# Fitting a nanobody to a bacterial cupin

The target, a bacterial Cupin 2 domain-containing protein: MSNLFADLPPEGAAEEAFATLLTAPGARIERIVSRGQASPPGFWYDQDEDEWVAVLAGAATLRFEDTPAPLNLTAGDHVWIAAHRRHRVEATADPTIWLAVHLARG

The starting nanobody: QVQLQESGGGLVEAGGSLRLSCLGSGLISSFNQYGWFRQAPGKEREFVASITAKGGTTNYADSVKGRFTISRDNAKNTVYLQMSSLKPEDTAVYYCAGLRPLSSVVWGQGTQVTVSS

A model of the two together, with the target as the first chain:
Amino acid sequence: MSNLFADLPPEGAAEEAFATLLTAPGARIERIVSRGQASPPGFWYDQDEDEWVAVLAGAATLRFEDTPAPLNLTAGDHVWIAAHRRHRVEATADPTIWLAVHLARG
Amino acid sequence: QVQLQESGGGLVEAGGSLRLSCLGSGLISSFNQYGWFRQAPGKEREFVASITAKGGTTNYADSVKGRFTISRDNAKNTVYLQMSSLKPEDTAVYYCAGLRPLSSVVWGQGTQVTVSS
Repeated sequence: MSNLFADLPPEGAAEEAFATLLTAPGARIERIVSRGQASPPGFWYDQDEDEWVAVLAGAATLRFEDTPAPLNLTAGDHVWIAAHRRHRVEATADPTIWLAVHLARG
Repeated sequence: QVQLQESGGGLVEAGGSLRLSCLGSGLISSFNQYGWFRQAPGKEREFVASITAKGGTTNYADSVKGRFTISRDNAKNTVYLQMSSLKPEDTAVYYCAGLRPLSSVVWGQGTQVTVSS
């Protein structure tokens, strides 16, 4: 696909949709589309790779375990998530389009 | 399509033990973490335990810490929950979960655990 806003998953999709845009040594770029999904209650993601993520459309609430205040993201906002920094998504608007870059630790 | 299938549930007396298994099929390598959650009648689904796909780091809800152990067998694509010192309040449907950032979760069908006093 050449347009990140096109070919979205159907409304009512149960899960986030992932599209791999680029795979290279040490890097992976993907589009993620959320439609109201949120991390399960009490669960924190913990990942091995650094991640840069931007909101292209929609809105989301991201929380880091080490930070009391949530991070509210809207279109144009981006955030760096260091490897093993525990985080969760508390809310997403329907739809929310993310661009994610995953970087392997060298 | 990824599918998760739980097994090992049943009826057990308080103080007893059970081992739950979760067999994964499909593209399970995309999951970053695996977890067990439970849902008692009339309650929200709640976190029980999780394990990272790499490194094997575990986390537990306070209510089960010291009594439950999560583990993985990568060769068998299976996640386990060893439950010990079971209490009536542990009665619930237990769900296996495959988890992927940012908020993706794939649920199993659930297995009933009933702890009688």

The site combines target strands bearing F18, I32, V89 and W98 with loops bearing E16, P40, F43, Y45 and D48. The binder's CDR3 reaches the strands, while its framework, CDR1 and CDR2 meet the stretch from P40 to D48. Numbering is sequential along each chain and follows no antibody scheme.

Every structure and binding outcome here is computed, and none is measured. Each mutant is made from the best design so far, the incumbent, and substitutions always refer to the binder.

## CDR3 and the hydrophobic strands

The first mutant combines S50R and L102F. S50 grazes target F43, while L102 rests against target I32 and W98. In this variant, predicted binding is far weaker than in the incumbent. No reliable pose emerges, so contacts cannot explain the loss, though either larger side chain might crowd the interface.

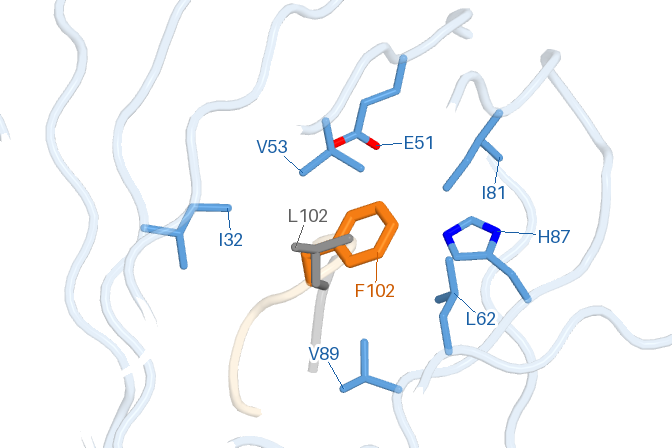
L102F near target I32, E51 and V89, with the old side chain gray, the new one orange and target residues blue. Only one of the repeated predictions is pictured each time, with dashes for its possible hydrogen bonds; the text follows the consensus of the predictions, so the two can differ.

Next come S103G and V105I. S103 hydrogen-bonds to target E16 and touches Q37, A38 and V89, while V105 meets target P40. The pair is predicted to make the nanobody bind worse. G103 trades serine's contacts for a backbone hydrogen bond to target Y45, while I105 still meets P40. Losing the side chain at 103 is a plausible cost.

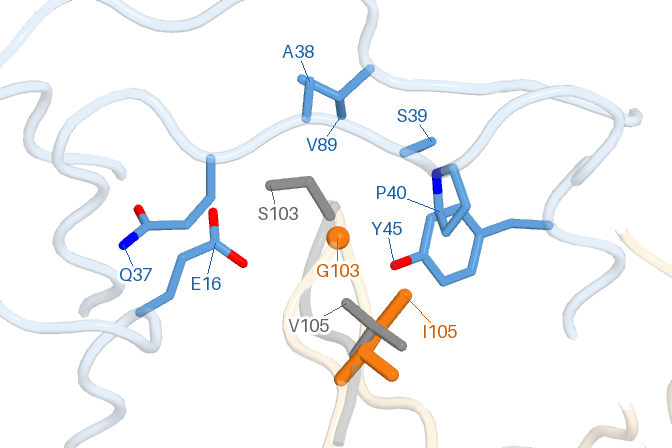
S103G and V105I beside target E16, Q37 and P40.

S103E and V105I replace the same serine beside target E16 and valine on P40. Following these substitutions, the target is expected to be bound worse than by the incumbent. E103 touches target E16 but no longer hydrogen-bonds to it. Neighboring acids may suit each other poorly, though V105I could also contribute.

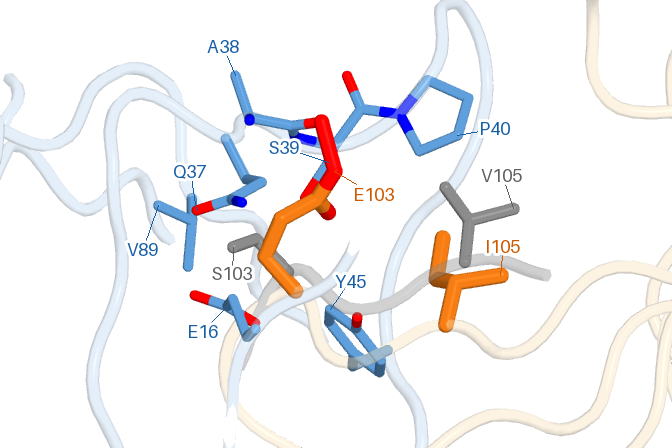
S103E and V105I beside target E16, A38 and P40.

R100L and L102E alter the arginine, which touches target F18 and forms a salt bridge with E30, and the leucine on target I32 and W98. Modelled binding is weaker than the incumbent's. L100 keeps F18 but loses the bridge, and E102 lies near target E51. Placing an acid among hydrophobic residues, close to a like charge, is probably costly.

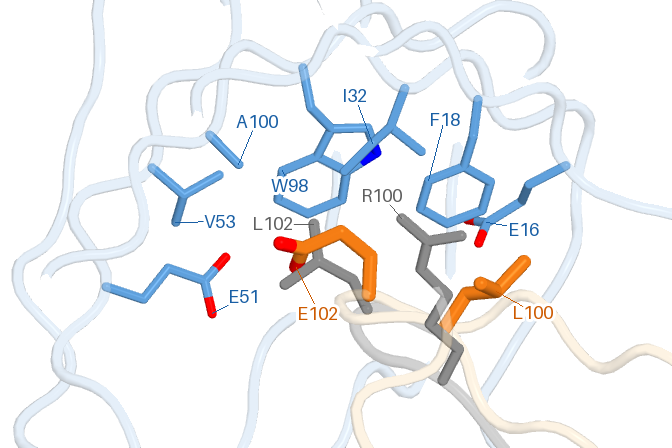
L102E and R100L among target F18, I32, E51 and W98.

G55E and L102P change a CDR2 glycine with no lasting contact and that same leucine. The prediction is that they make the nanobody bind better, and this mutant becomes the incumbent. P102 retains target I32 and W98, adds E16, F18 and V89, and makes a backbone hydrogen bond to S39. E55 hydrogen-bonds to target H84 and, through its backbone, to D48, despite their shared charge. Proline may fit snugly while stiffening the loop, but either substitution could supply the gain.

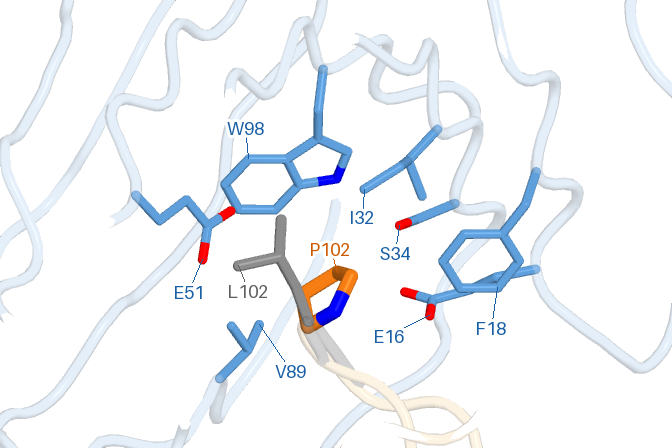
L102P among target E16, F18, I32 and W98.

N32S and P102G replace an asparagine brushing target D46 and Q47 and the proline against the strands. Afterward, the target is expected to be bound far worse. S32 has no persistent partner, and G102 offers only a backbone hydrogen bond to target Y45. Lost hydrophobic contact and a floppier loop are likely causes.

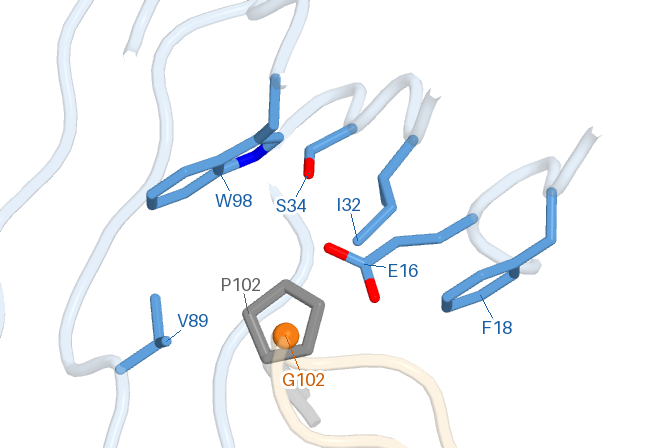
P102G among target F18, I32, V89 and W98.

R100V and S104K replace the arginine paired with target E30 and a serine that touches target F18 and binds E16 and Y45 through its backbone. Predicted binding is about as strong as the incumbent's, so neither is kept. Both new residues touch F18, and K104 retains the E16 bond. The salt bridge appears dispensable, unless lysine compensates.

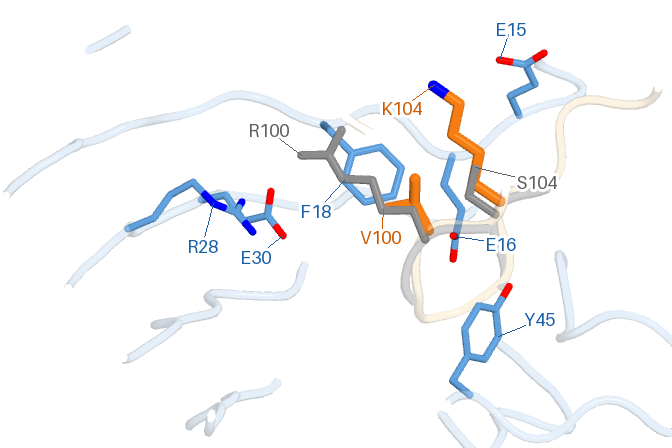
S104K and R100V near target E16, F18 and E30.

R100G and P102L remove that arginine from target F18 and E30 and exchange the proline on I32 and W98 for the original leucine. Together they are predicted to worsen binding. G100 only skims target Y45, while L102 reaches target V53 but gives up E16 and F18. Both positions thus leave F18, which may explain the decline.

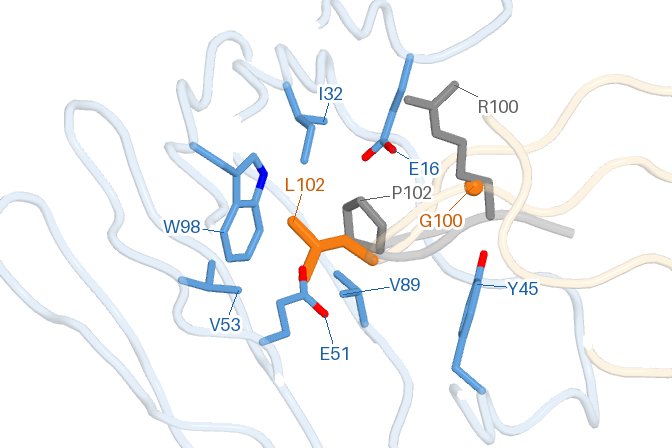
P102L and R100G near target I32, Y45, V53 and W98.

## CDR2, CDR3 and the target's loops

S50Q and V105I enlarge residues that graze target F43 and rest on P40, respectively. With these substitutions, the target is expected to be bound worse. Q50 lies against F43 and hydrogen-bonds to the backbone of target W44, and I105 keeps P40. These contacts do not explain the loss, although V105I has accompanied losses before.

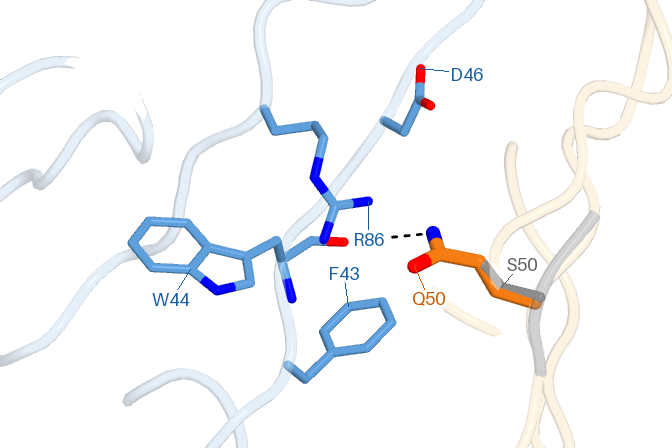
S50Q beside target F43, W44, D46 and R86.

K54L and S103P replace a lysine that contacts target D48 and forms a salt bridge with E49, and the serine bonded to target E16 and Y45. In this variant, computed binding is far weaker. L54 loses the bridge, P103 loses serine's hydrogen bonds, and binder P102 leaves target F18. Proline lacks a backbone NH and may distort the loop, while the missing charge could add to the cost.

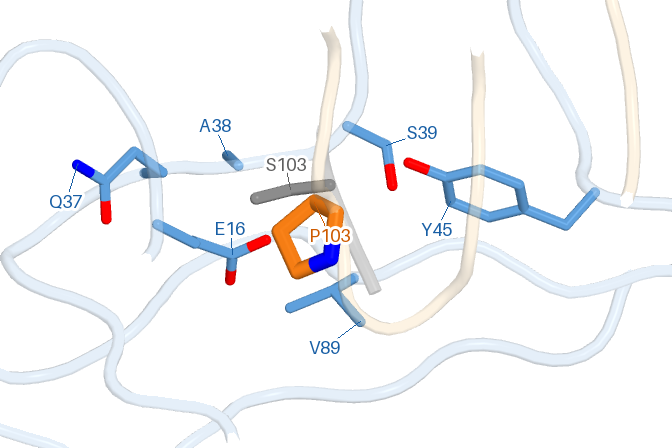
S103P among target E16, Q37, A38 and S39.

L99I and S103A change a leucine on target F43 and Y45 and the same serine, which also touches target Q37 and A38. They are predicted to make little difference, and the incumbent stays. I99 preserves leucine's contacts, and A103 keeps Q37, A38 and the backbone bond to target E16. Serine's hydroxyl therefore seems unnecessary.

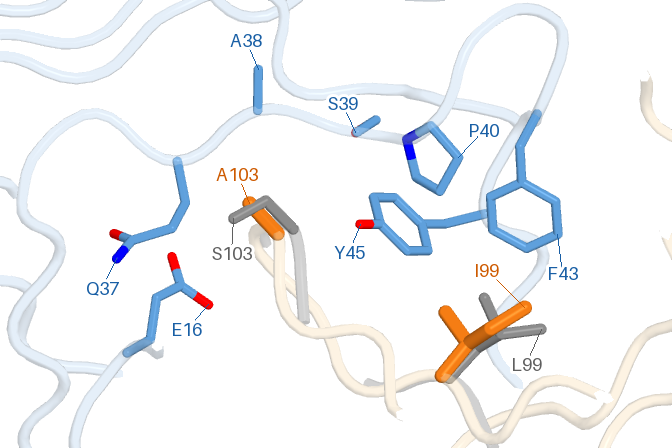
S103A and L99I near target E16, A38, F43 and Y45.

S103A now comes with T52S, which replaces a threonine that touches target D46 and hydrogen-bonds to D48. Following this pair, the target is expected to be bound far better, and both are carried forward. S52 keeps the D48 bond, A103 adds target V89, and binder Q33, F47 and T57 gain contact with target F43, G42 and H84, respectively. Smaller side chains may let the surfaces settle together. Since S103A brings no gain alongside L99I, it cannot simply take the credit.

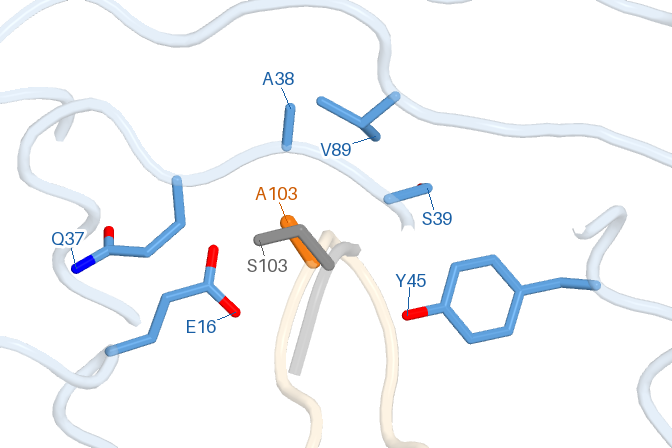
S103A among target E16, Q37, A38 and V89.

P102R and A103L enlarge the proline on target E16, I32 and W98 and the alanine on target Q37, A38 and V89. Modelled binding is far weaker than the incumbent's. R102 forms a salt bridge with target E51 and L103 broadens its contacts, so the contacts alone do not explain this. Crowding, or the cost of burying arginine, may outweigh them.

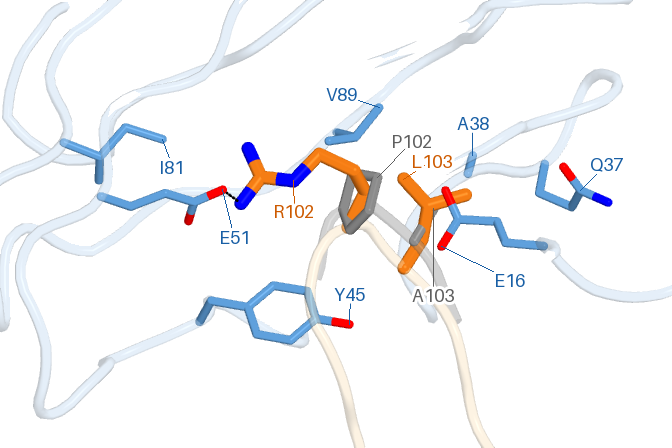
P102R and A103L near target E16, Q37, E51 and V89.

## CDR1 and the polar flanks

Q33H and R100L replace a glutamine on target F43, Y45 and D46 and the arginine beside target F18, R28 and E30. Predicted binding hardly changes, and the incumbent stays. H33 preserves glutamine's contacts and adds target Q47, while L100 keeps F18. Losing the attraction to E30 may be offset by relieving repulsion from R28.

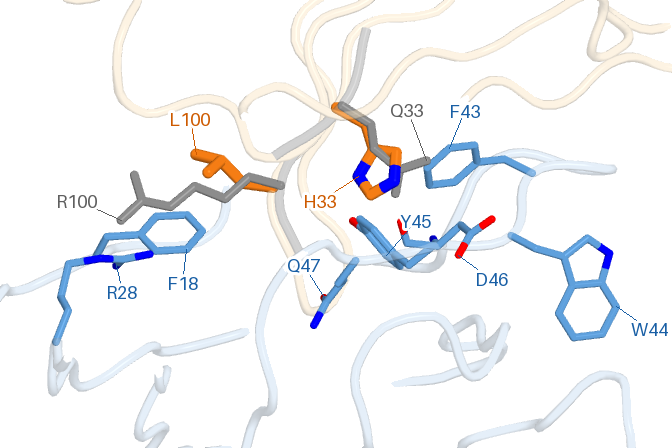
Q33H and R100L near target F18, R28, F43 and D46.

S30V and S104N replace a serine with no stable contact and one that touches target F18 and binds E16 through its backbone. With them, the target is expected to be bound better, giving a new incumbent. V30 still has no partner, while N104 adds hydrogen bonds to target E15 and the backbone of E16. Asparagine's longer polar reach is a plausible reason, though it is not tested alone.

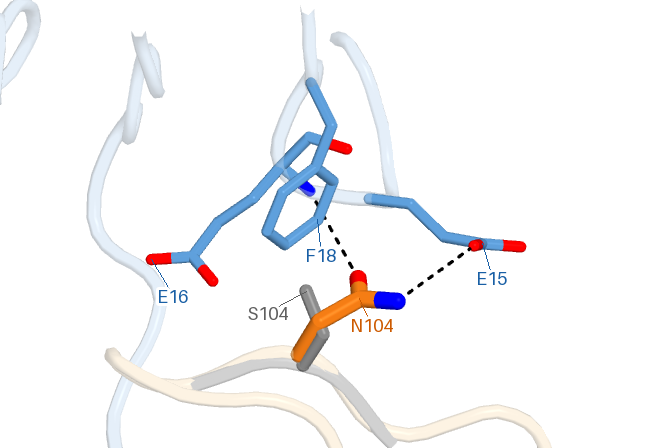
S104N beside target E15, E16 and F18.

P102G and N104G remove the proline ring from target F18, I32 and W98 and the amide from target E15 and E16. In this variant, predicted binding is far weaker. The glycines retain only backbone hydrogen bonds, to target Y45 and E16, which apparently cannot make up for the missing side chains.

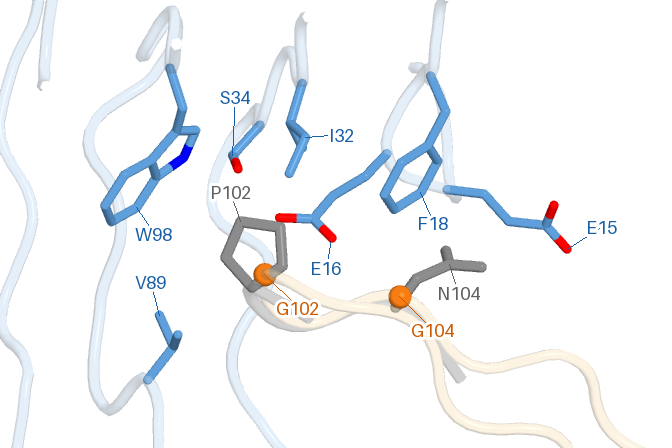
P102G and N104G near target E15, F18, I32 and W98.

Y34V and K54R change a tyrosine without a consistent target partner and the lysine on target D48 and E49. The nanobody is predicted to bind much as before, so neither is kept. R54 reproduces lysine's contacts, including the salt bridge, suggesting that either positive residue suits this acidic patch.

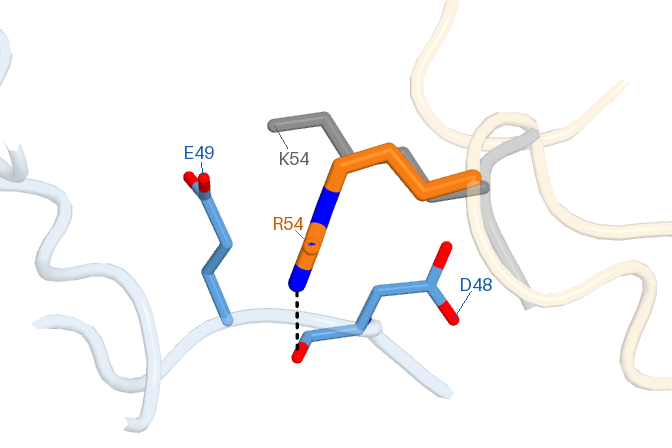
K54R beside target D48 and E49.

## The whole interface

The best design carries S30V, T52S, G55E, L102P, S103A and S104N. It is predicted to bind far better than the start, with a confidently modelled interface.

Its sequence: QVQLQESGGGLVEAGGSLRLSCLGSGLISVFNQYGWFRQAPGKEREFVASISAKEGTTNYADSVKGRFTISRDNAKNTVYLQMSSLKPEDTAVYYCAGLRPPANVVWGQGTQVTVSS

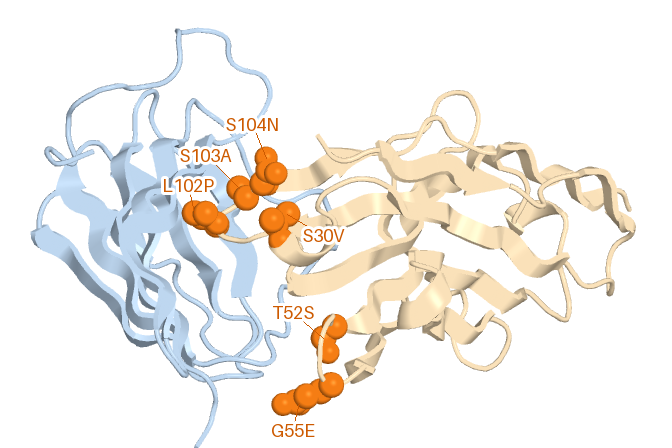
The final complex, with the target pale blue, the binder pale orange and side chains that differ from the start as orange spheres.

Because substitutions come in pairs, preferences at single positions are inferences. The predictions favor a compact CDR3: proline at 102 against target F18, I32 and W98, alanine or serine at 103 beside target Q37 and A38, and asparagine at 104 to hydrogen-bond with target E15 and E16. Binder position 100 accepts arginine, valine or leucine, all of which reach F18.

In CDR2, they favor serine at 52, a positive residue at 54 facing target D48 and E49, and glutamate at 55 reaching target H84. Glutamine or histidine at binder 33 covers target F43, Y45 and D46. Binder F37, F47 and W107, never varied, join L99 and V105 in a hydrophobic surface over target P40 and F43.

The predictions disfavor glycine at 102 or 103, charged or aromatic residues at 102, and proline, leucine or glutamate at 103. Isoleucine at 105 appears only in mutants with weaker predicted binding, so valine is the safer choice there.